Changing an antibody against a RelE/ParE family toxin

The target is a type II toxin-antitoxin system RelE/ParE family toxin from Planctomycetia.

Target sequence (residues cited without a prefix): MKPARLHSLAQAEIVRAVAFYNDARAGLGDEFADEVEAAIARIERHPKAAPPDRNGYRKCVVGKRFPYAIFYYEYDAHVWVASVYHSSREPDAWTDRTPETGDSN

Starting antibody Fv (heavy chain H:, light chain L:, each numbered sequentially): VH: QVQLQQPGADLVRPGVSVKLSCKASGYTFTDAFMNWVKQRPGQGLEWIGMIDPALEVGRLSQKFKDKATLTVDKSSSTAYMQLSSPTSEDSAVYYCARASGSDYALAYWGQGTLVTVSA VL: DIVLTQSPASLTVSLGQRATISCRASKSLEENGLKELEWYQQKPGQPPKLLIYRVSNLASGIPARFSGSGSRTDFTLTINPVEADDVATYYCQQTLMIPFTFGGGTKLEIK

This is the structural model for those sequences.
């Protein structure tokens, strides 16, 4: 089991998505937040279970009904979550994100 | 190879609702938000709203709350925008546009449908 | 709603010179490290085309003579050098807060 550490921009992406869904339908953003938490817990228990994506990252889908994925990298002592955003395979601005102080290794 | 296909024009009588279509191909339709943008002749761009096709929930600009309705048909990968009670102010080009994968930037656009509301 | 004010409304430059287009937001477009401003190019009879996303990231297939910069409320699109193909109207858009508003546009012409 490896603890997850989230890039600050990944945290901001979650907050924005929760707000979007709560404003679209009451309680829906809270359901999204629960699905993100469950997905992070699965990543922490089984860091190698999610399929590889690009550049050494893995992609864990956030529930079946939300078009979001968690993009993370496995280090020796923890997993680093670079982004929580669209599950698309298109070029992403998050691929140039680097670990924040203390998040590598 | 992402493509958003819109009819080129639609002639509309005042007060008669019209439903504009945007057929998507080249990606998994439910993986990205679909947006709608208005442009009156010779004028700038105006964001109408967006819809999450997976959950069929959307957000609208307040200006369009009682004017526009966003829907999708997942089985045909088609997004729709219905304009209710059209007036001459609704005569414009209407674009559908898909957000890019990691942000809300509108990387893919349809060719637009010119809606003309006759007098 | 966040208002985006573009200046100038129109701009005439010579081929090979630098064009600078300003977009000013009515509130900061930076929240929790997210920077949410895009630039689009639109030619007559065509849909808009994404040039720059998240302030300074060049969209796929866009030449490097286009660049974006800025922070908080003040943003700039720079075209250097200007080429004949750049005759168009340019729009900024913020995607921080719904509704995702556009600027009023800047028309670029070549003299």
């Amino acid at each position: 089991m490896k603890p997850a550490r989230l890039h600050s921009l990944a945290q901001a992406e979650i907050v924005r998505a929760v707000a979007f869904y709560n404003d679209a339908r009451a309680g829906l953003g809270d359901e999204f937040a629960d699905e993100v938490e469950a997905a992070i817990a699965r990543i922490e228990r089984h860091p190698k279970a999610a399929p590889p994506d690009r550049n050494g990252y893995r992609k864990c889908v956030v529930g079946k009904r939300f078009p979001y994925a968690i993009f993370y990298y496995e280090y020796d002592a923890h997993v680093w979550v670079a982004s929580v955003y669209h599950s698309s395979r298109e070029p992403d601005a998050w691929t140039d994100r680097t670990p924040e102080t203390g998040d590598s290794n | 190879q992402v493509q958003l296909q819109q009819p080129g024009a639609d002639l509309v009588r005042p007060g008669v609702s019209v439903k504009l279509s945007c057929k998507a191909s080249g990606y998994t339709f439910t993986d990205a938000f679909m947006n709608w943008v208005k442009q009156r002749p010779g004028q700038g761009l105006e964001w109408i709203g967006m819809i999450d096709p997976a959950l069929e929930v959307g957000r609208l600009s307040q200006k369009f709350k009682d004017k526009a309705t966003l829907t999708v048909d997942k089985s045909s990968s088609t997004a729709y925008m219905q304009l209710s009670s059209p007036t001459s102010e609704d005569s414009a080009v209407y674009y559908c546009a898909r957000a890019s994968g990691s942000d809300y930037a509108l990387a893919y656009w349809g060719q637009g449908t010119l809606v003309t509301v006759s007098a | 709603d966040i208002v985006l004010t573009q200046s100038p409304a129109s701009l005439t430059v010579s081929l090979g010179q630098r064009a600078t287009i300003s977009c000013r937001a009515s509130k900061s477009l930076e929240e929790n490290g997210l920077k949410e401003l895009e630039w689009y190019q639109q030619k007559p009879g065509q849909p808009p085309k994404l040039l720059i996303y998240r302030v300074s990231n060049l969209a796929s297939g866009i030449p490097a003579r286009f660049s974006g910069s800025g922070s908080r409320t003040d943003f700039t699109l720079t075209i250097n050098p200007v080429e004949a193909d750049d005759v168009a109207t340019y729009y900024c858009q913020q995607t921080l807060m719904i509704p995702f508003t556009f600027g009023g546009g800047t028309k670029l012409e070549i003299k």

All structures and outcomes here are model predictions, and none has been checked by experiment.

Step 1. H:A54 rests on P67, H:R59 lies against F20 and A24 and forms a salt bridge with D23, and H:Y104 leans on R16. What do H:A54I, H:R59Q and H:Y104N do together? Result: The variant ranks lower than the starting design, which remains the current lead. The model cannot place it reliably. Losing a charge pair and an aromatic ring could both matter, but the changes cannot be judged separately.

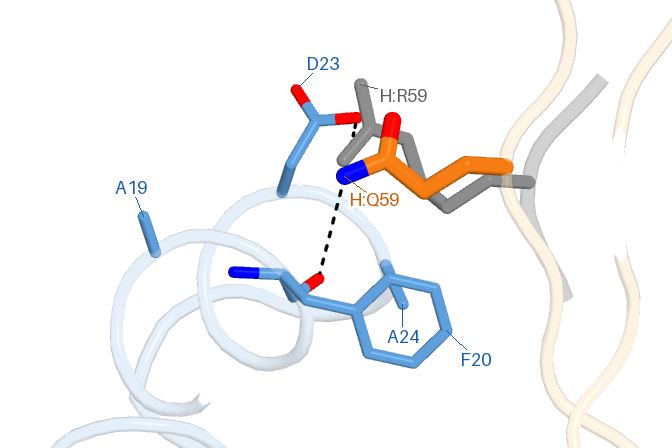
H:R59Q near F20, D23 and A24, with the old side chain gray, the new one orange and target residues blue. Only one of the repeated predictions is pictured each time, with dashes for its possible hydrogen bonds; some don't hold up in repeat predictions, and the text doesn't count them.

Step 2. H:S102 in CDR-H3 sits against Y85, and L:N32 in CDR-L1 against A12. How do H:S102Y and L:N32V fare? Result: The prediction is about level, so neither is kept. The tyrosine reaches E13 as well as Y85, while the valine only grazes A12, so a small gain may offset a small loss.

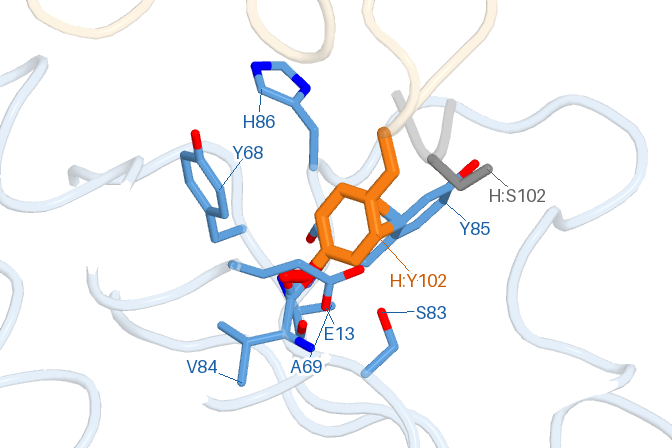
H:S102Y with E13, Y85 and nearby target residues.

Step 3. H:Y104 meets R16, H:Y108 touches and hydrogen-bonds to E90, and L:I98 brushes F20. What follows from H:Y104I, H:Y108L and L:I98L? Result: The set is predicted to diminish binding and is dropped. No dependable pose emerges. Aliphatic side chains offer neither a ring for arginine nor a hydroxyl for glutamate, which may explain the decline.

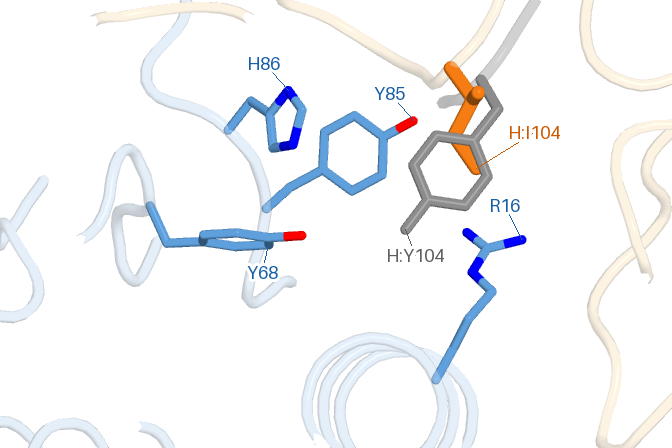
H:Y104I among R16, Y68, Y85 and H86.

Step 4. H:D52 in CDR-H2 hydrogen-bonds to Y21, and H:D103 bonds to Y85 through backbone. What happens with H:D52E and H:D103S? Result: This pair comes out ahead in the prediction and becomes the current lead. H:E52 keeps the Y21 bond and also nestles against F20, Y21 and P67. H:S103 preserves the backbone bond, and L:L34 gains contact with R16. Glutamate's extra methylene plausibly fills space beside the rings, though the serine may contribute too.

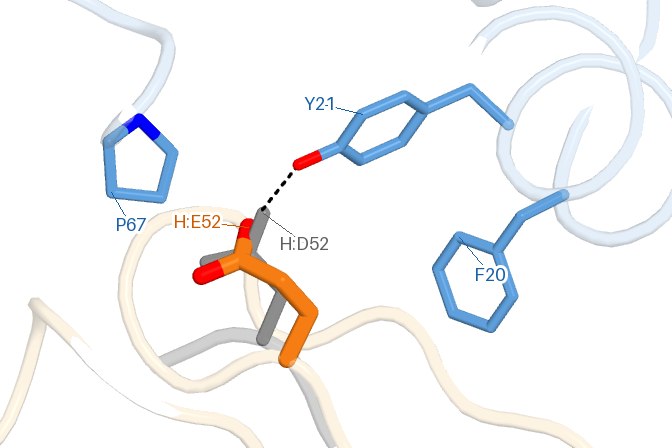
H:D52E beside F20, Y21 and P67.

Step 5. H:A32 skims H86, H:L55 lies among Y21, R65 and F66, and H:S102 now touches D92. Where do H:A32H, H:L55I and H:S102F take the design? Result: It ranks far lower, with no trustworthy pose, and the lead stands. The similarly bulky tyrosine at H:102 was tolerated in step 2, so suspicion falls somewhat more on the histidine or the branching of isoleucine.

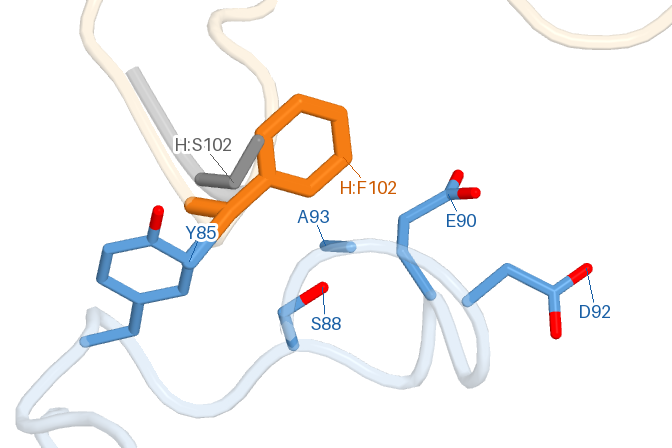
H:S102F near Y85, E90, D92 and A93.

Step 6. H:D31 in CDR-H1 hydrogen-bonds to S87 and, through backbone, to H86. H:S103 has its backbone bond to Y85, and H:Y104 contacts R16. What is the effect of H:D31Q, H:S103I and H:Y104F? Result: The trio comes out behind in the prediction and is set aside. Its placement is uncertain, so contacts offer no explanation. Chemically, it removes a charge and both hydroxyls from these positions.

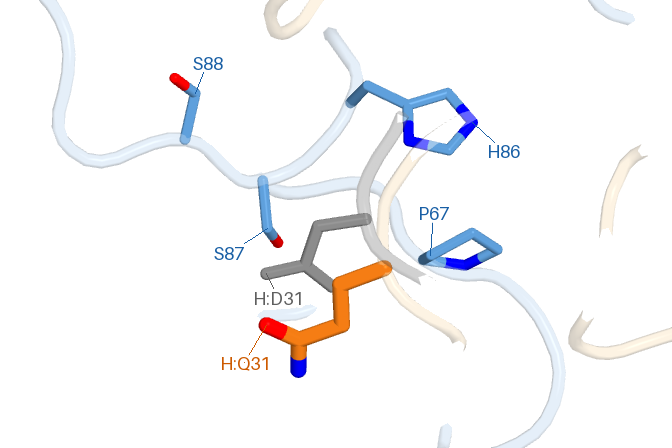
H:D31Q beside H86, S87 and S88.

Step 7. H:L55 sits against Y21, R65 and F66, and H:Y104 against R16. How does the design respond to H:L55D and H:Y104D? Result: These changes are predicted to diminish binding sharply and are discarded. The model finds no convincing pose. Although each site has an arginine nearby, short, charged aspartate probably cannot replace the packing surface of leucine or tyrosine.

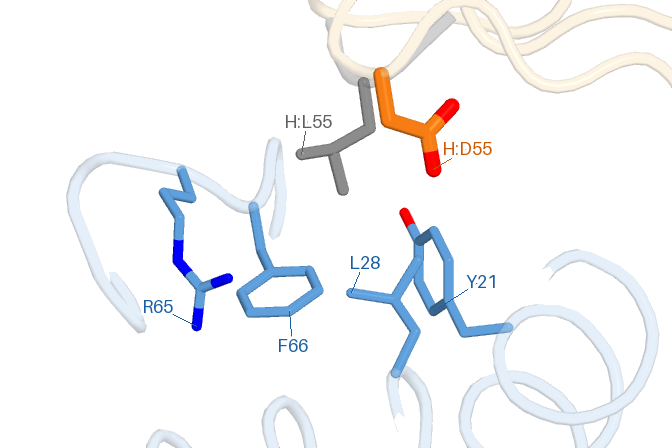
H:L55D, laid onto the earlier design's pose, with Y21, L28, R65 and F66.

Step 8. H:D31 bonds to H86 and S87, while H:G58 in CDR-H2 has only a glancing contact with A24. What do H:D31E and H:G58F bring? Result: The variant ranks higher and takes over as the current lead. H:E31 retains the backbone bond to H86 but loses the S87 bond, H:F58 still hardly meets A24, and H:V57 gains contact with F20. These contacts do not clearly explain the gain, though replacing flexible glycine might steady the loop.

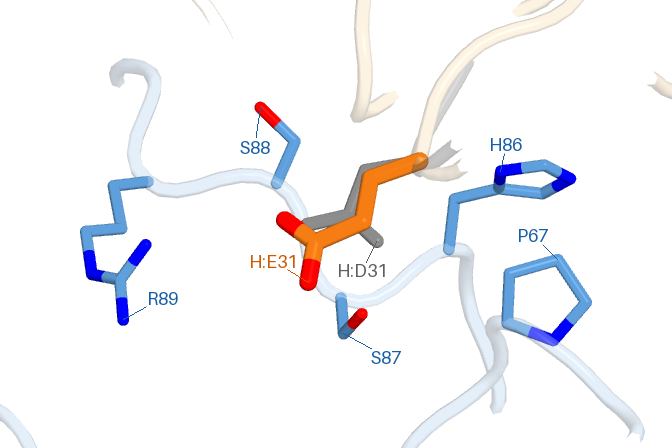
H:D31E near H86, S87, S88 and R89.

Step 9. H:G101 makes a backbone hydrogen bond to E90, and L:G33 just reaches L9. What comes of H:G101N and L:G33L? Result: The ranking is essentially unchanged, and the lead stays. The asparagine trades the bond for contact with S88 and E90, and the leucine touches S8. Both sites seem to have room for a side chain, with no net benefit here.

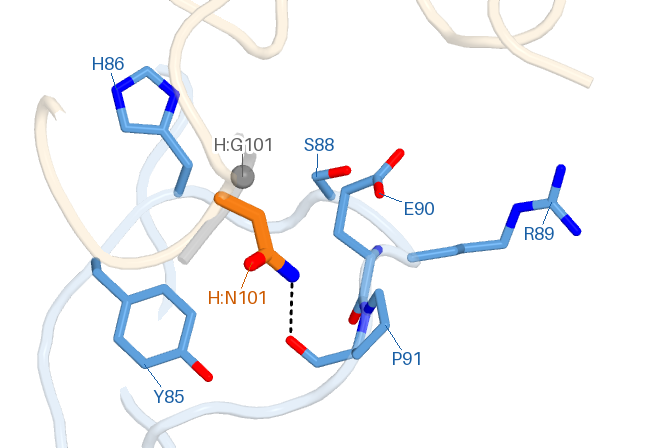
H:G101N alongside S88, R89 and E90.

Step 10. H:M50 rests against F20, and H:L55 against Y21, R65 and F66. How do H:M50S and H:L55E compare? Result: They come out behind in the prediction and are not kept. H:E55 forms salt bridges with R25 and R65 and touches L28 and F66, but leaves Y21. H:S50 scarcely reaches F20, and H:V57 loses that ring. The new charge pairs apparently fail to repay the lost hydrophobic contact.

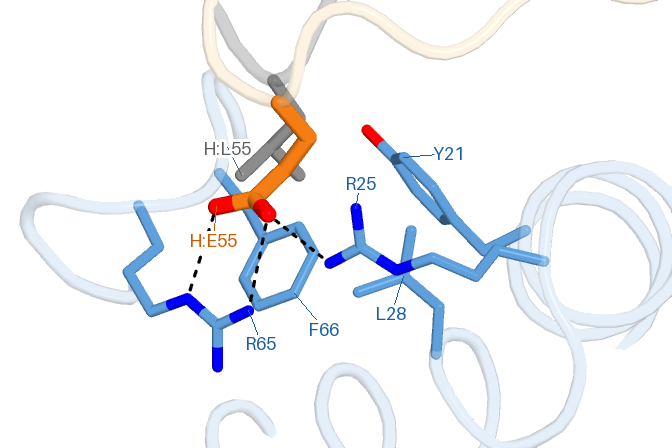
H:L55E among Y21, R25, L28, R65 and F66.

Step 11. H:F33 contacts F20 and H86, H:E52 fits against F20, Y21 and P67, and H:S102 touches Y85. What happens with H:F33Y, H:E52D and H:S102P? Result: The combination ranks lower, leaving the lead in place. The tyrosine adds a hydrogen bond to Y68, and the proline adds a backbone bond to Y85 and contact with D92. The aspartate still bonds to Y21 but no longer lies against it. That looser fit, or strain from proline, may outweigh the additions.

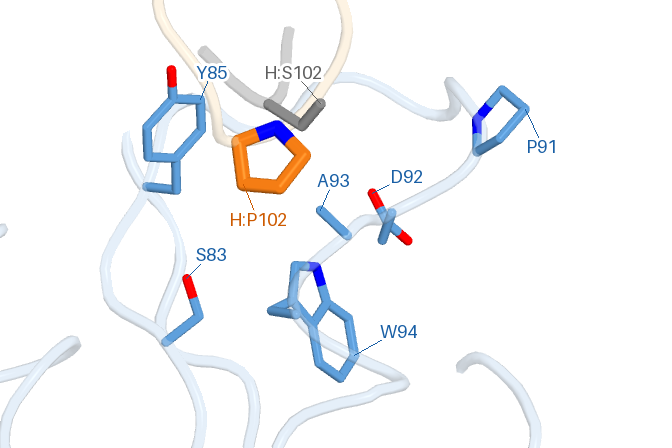
H:S102P near Y85, D92 and A93.

Step 12. H:A32 grazes H86, H:A99 in CDR-H3 has no stable target contact, and L:T95 in CDR-L3 bonds to R16 through backbone. What do H:A32S, H:A99E and L:T95Q do? Result: They are predicted to boost binding greatly, and this design becomes the current lead. H:E99 lies against Y85 and hydrogen-bonds to it and H86. L:Q95 adds side-chain bonding to R16, while H:S32 still only skims H86. Nearby, H:G101 bonds backbone to backbone with E90, H:S102 bonds to D92, and H:Y104 meets Y85. The longer polar side chains probably reach partners that were out of range, outweighing the lost salt bridges from H:R98 to E90 and L:E36 to R16.

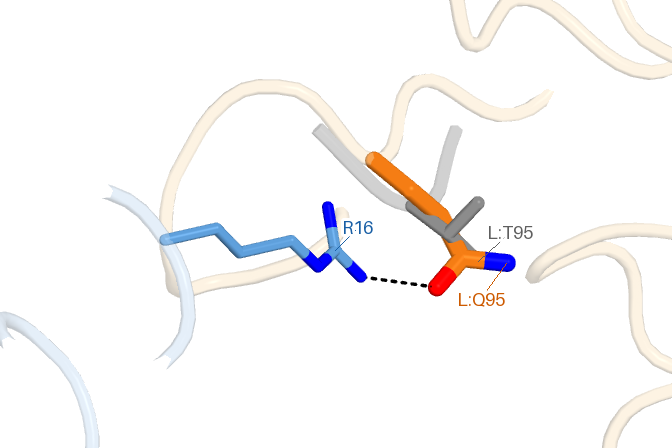
L:T95Q beside R16.

Step 13. H:E31 makes backbone bonds to H86 and S88, H:E52 engages F20, Y21 and P67, and H:E99 bonds to Y85 and H86. What follows from H:E31D, H:E52D and H:E99S? Result: The variant falls far behind in the prediction, and the lead holds. H:D31 loses its bonds, H:D52 leaves F20, and H:S99 has no lasting contact. The H:R98 salt bridge returns, but H:G101 loses its bond to E90. Reach seems to matter, although no single shortening can take the blame.

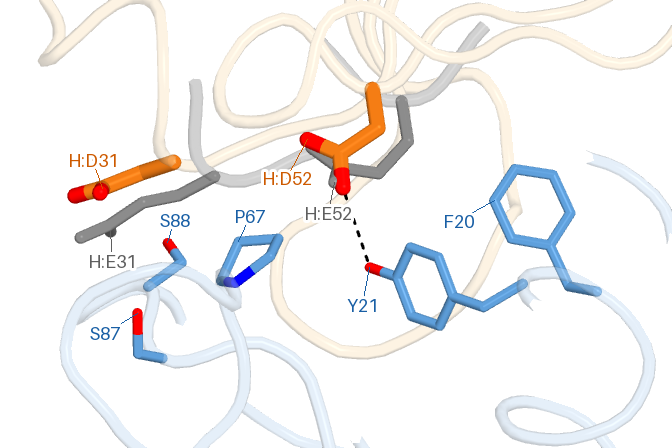
H:E52D and H:E31D with F20, Y21, P67, S87 and S88.

Step 14. H:V57 touches F20, Y21, A24 and L28, and H:R59 spans F20 and A24 while pairing with D23. How do H:V57P and H:R59N fare? Result: This pair ranks lower and is dropped. Both new residues lose A24, asparagine offers D23 a hydrogen bond in place of the salt bridge, and H:L55 slips off Y21. Poorer coverage of this target helix is the likely cost.

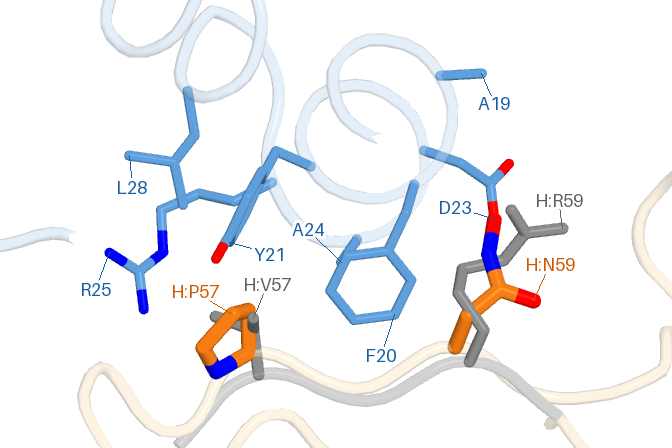
H:V57P and H:R59N near F20, Y21, D23, A24 and L28.

Step 15. H:E52 bonds to Y21 beside F20 and P67, H:L55 contacts Y21 and F66, and L:L34 rests on A12. What is the effect of H:E52L, H:L55I and L:L34G? Result: Predicted binding is much diminished, so the lead is unchanged. No reliable pose is found. Leucine cannot make the Y21 side-chain bond and glycine has no side chain to set against A12, so either could contribute, as could the isoleucine shared with step 5.

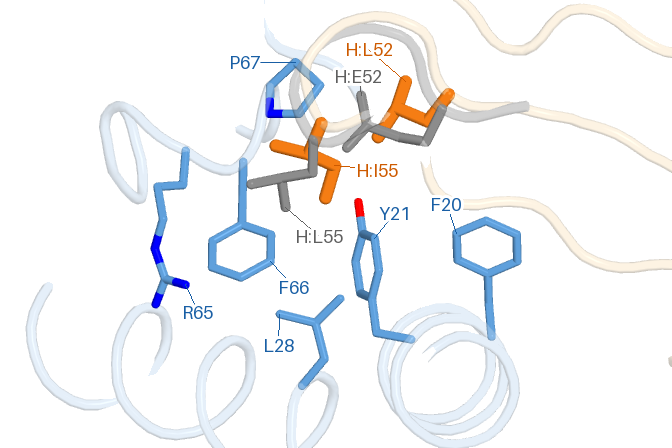
H:L55I and H:E52L among F20, Y21, F66 and P67.

Step 16. H:R59 forms its salt bridge with D23 next to F20 and A24, and L:L34 touches A12. Where do H:R59K and L:L34I leave the design? Result: It comes out behind in the prediction and is not adopted. Lysine touches F20 and D23 but loses the bridge and A24. Isoleucine extends to S8 and L9, while H:S102 loses its D92 bond. Arginine's length and broad charged tip may matter beyond charge alone.

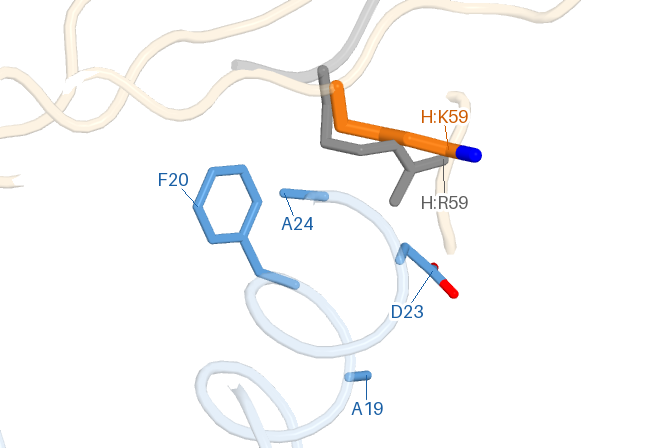
H:R59K beside F20, D23 and A24.

Step 17. L:G33 lightly contacts L9, and L:I98 does the same with F20. What do L:G33I and L:I98F bring? Result: The variant ranks about even with the current lead, which is retained. The isoleucine covers S8, L9 and A12, and the phenylalanine settles against F20, while H:R59 loses A24. As in step 9, extra light-chain contact seems to add little.

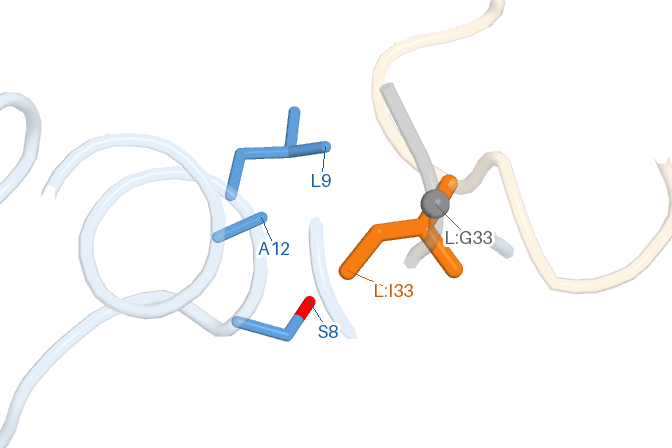
L:G33I against S8, L9 and A12.

Step 18. H:E52 fits among F20, Y21 and P67, and L:F100 brushes R16. What happens with H:E52D and L:F100Y? Result: The pair is predicted to diminish binding and is not kept. The tyrosine remains marginal to R16. The aspartate keeps the Y21 bond, but it and H:V57 lose F20, and H:E31 loses its H86 bond. The shorter acid is the likelier cause, consistent with steps 4, 11 and 13.

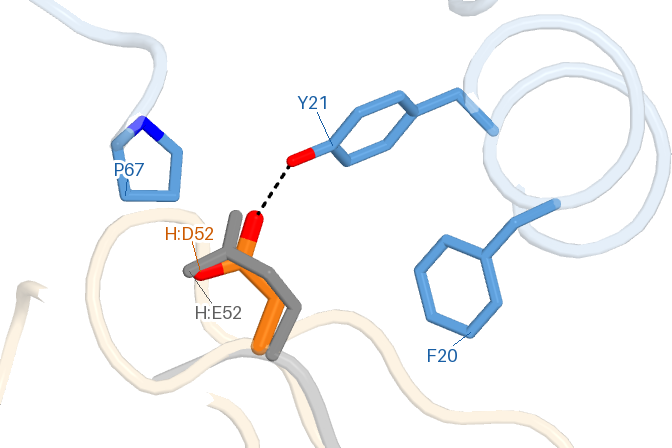
H:E52D with F20, Y21 and P67.

The best design overall comes from step 12 and carries H:D31E, H:A32S, H:D52E, H:G58F, H:A99E, H:D103S and L:T95Q. It ranks far higher than the start, and its interface is predicted with confidence.

Final sequence: VH: QVQLQQPGADLVRPGVSVKLSCKASGYTFTESFMNWVKQRPGQGLEWIGMIEPALEVFRLSQKFKDKATLTVDKSSSTAYMQLSSPTSEDSAVYYCARESGSSYALAYWGQGTLVTVSA VL: DIVLTQSPASLTVSLGQRATISCRASKSLEENGLKELEWYQQKPGQPPKLLIYRVSNLASGIPARFSGSGSRTDFTLTINPVEADDVATYYCQQQLMIPFTFGGGTKLEIK

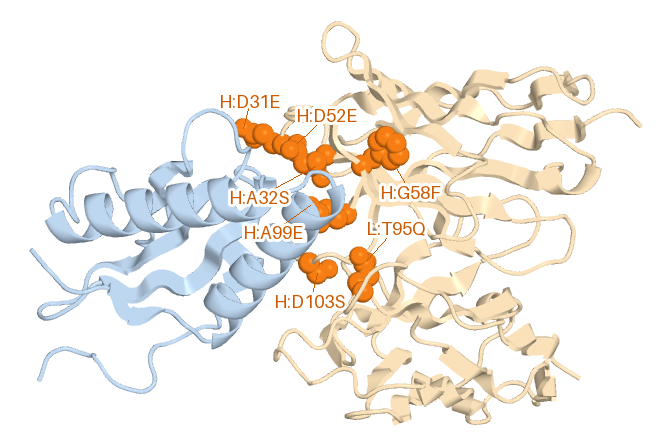
The whole final complex, with the target pale blue, the binder pale orange and side chains that differ from the start as orange spheres.

What does this target want from a binder? Around F20, Y21, A24, L28 and F66, the predictions favor hydrophobic cover from H:F33, H:M50, H:L55 and H:V57. They also favor polar side chains with reach: glutamate at H:52 for Y21, arginine at H:59 for D23, glutamate at H:99 for Y85 and H86, and glutamine at L:95 for R16. H:Y104 lies against R16 and Y85, while H:E31, H:G101 and H:S102 hydrogen-bond along the stretch from H86 to D92.

The predictions argue against shortening those polar side chains, replacing H:L55 or H:Y104 with the residues tried, and trading hydrophobic contact for new salt bridges. Extra bulk at L:33 appears tolerated but unrewarded. Because every step combines changes, these preferences are inferences from patterns, and no single residue's effect is isolated.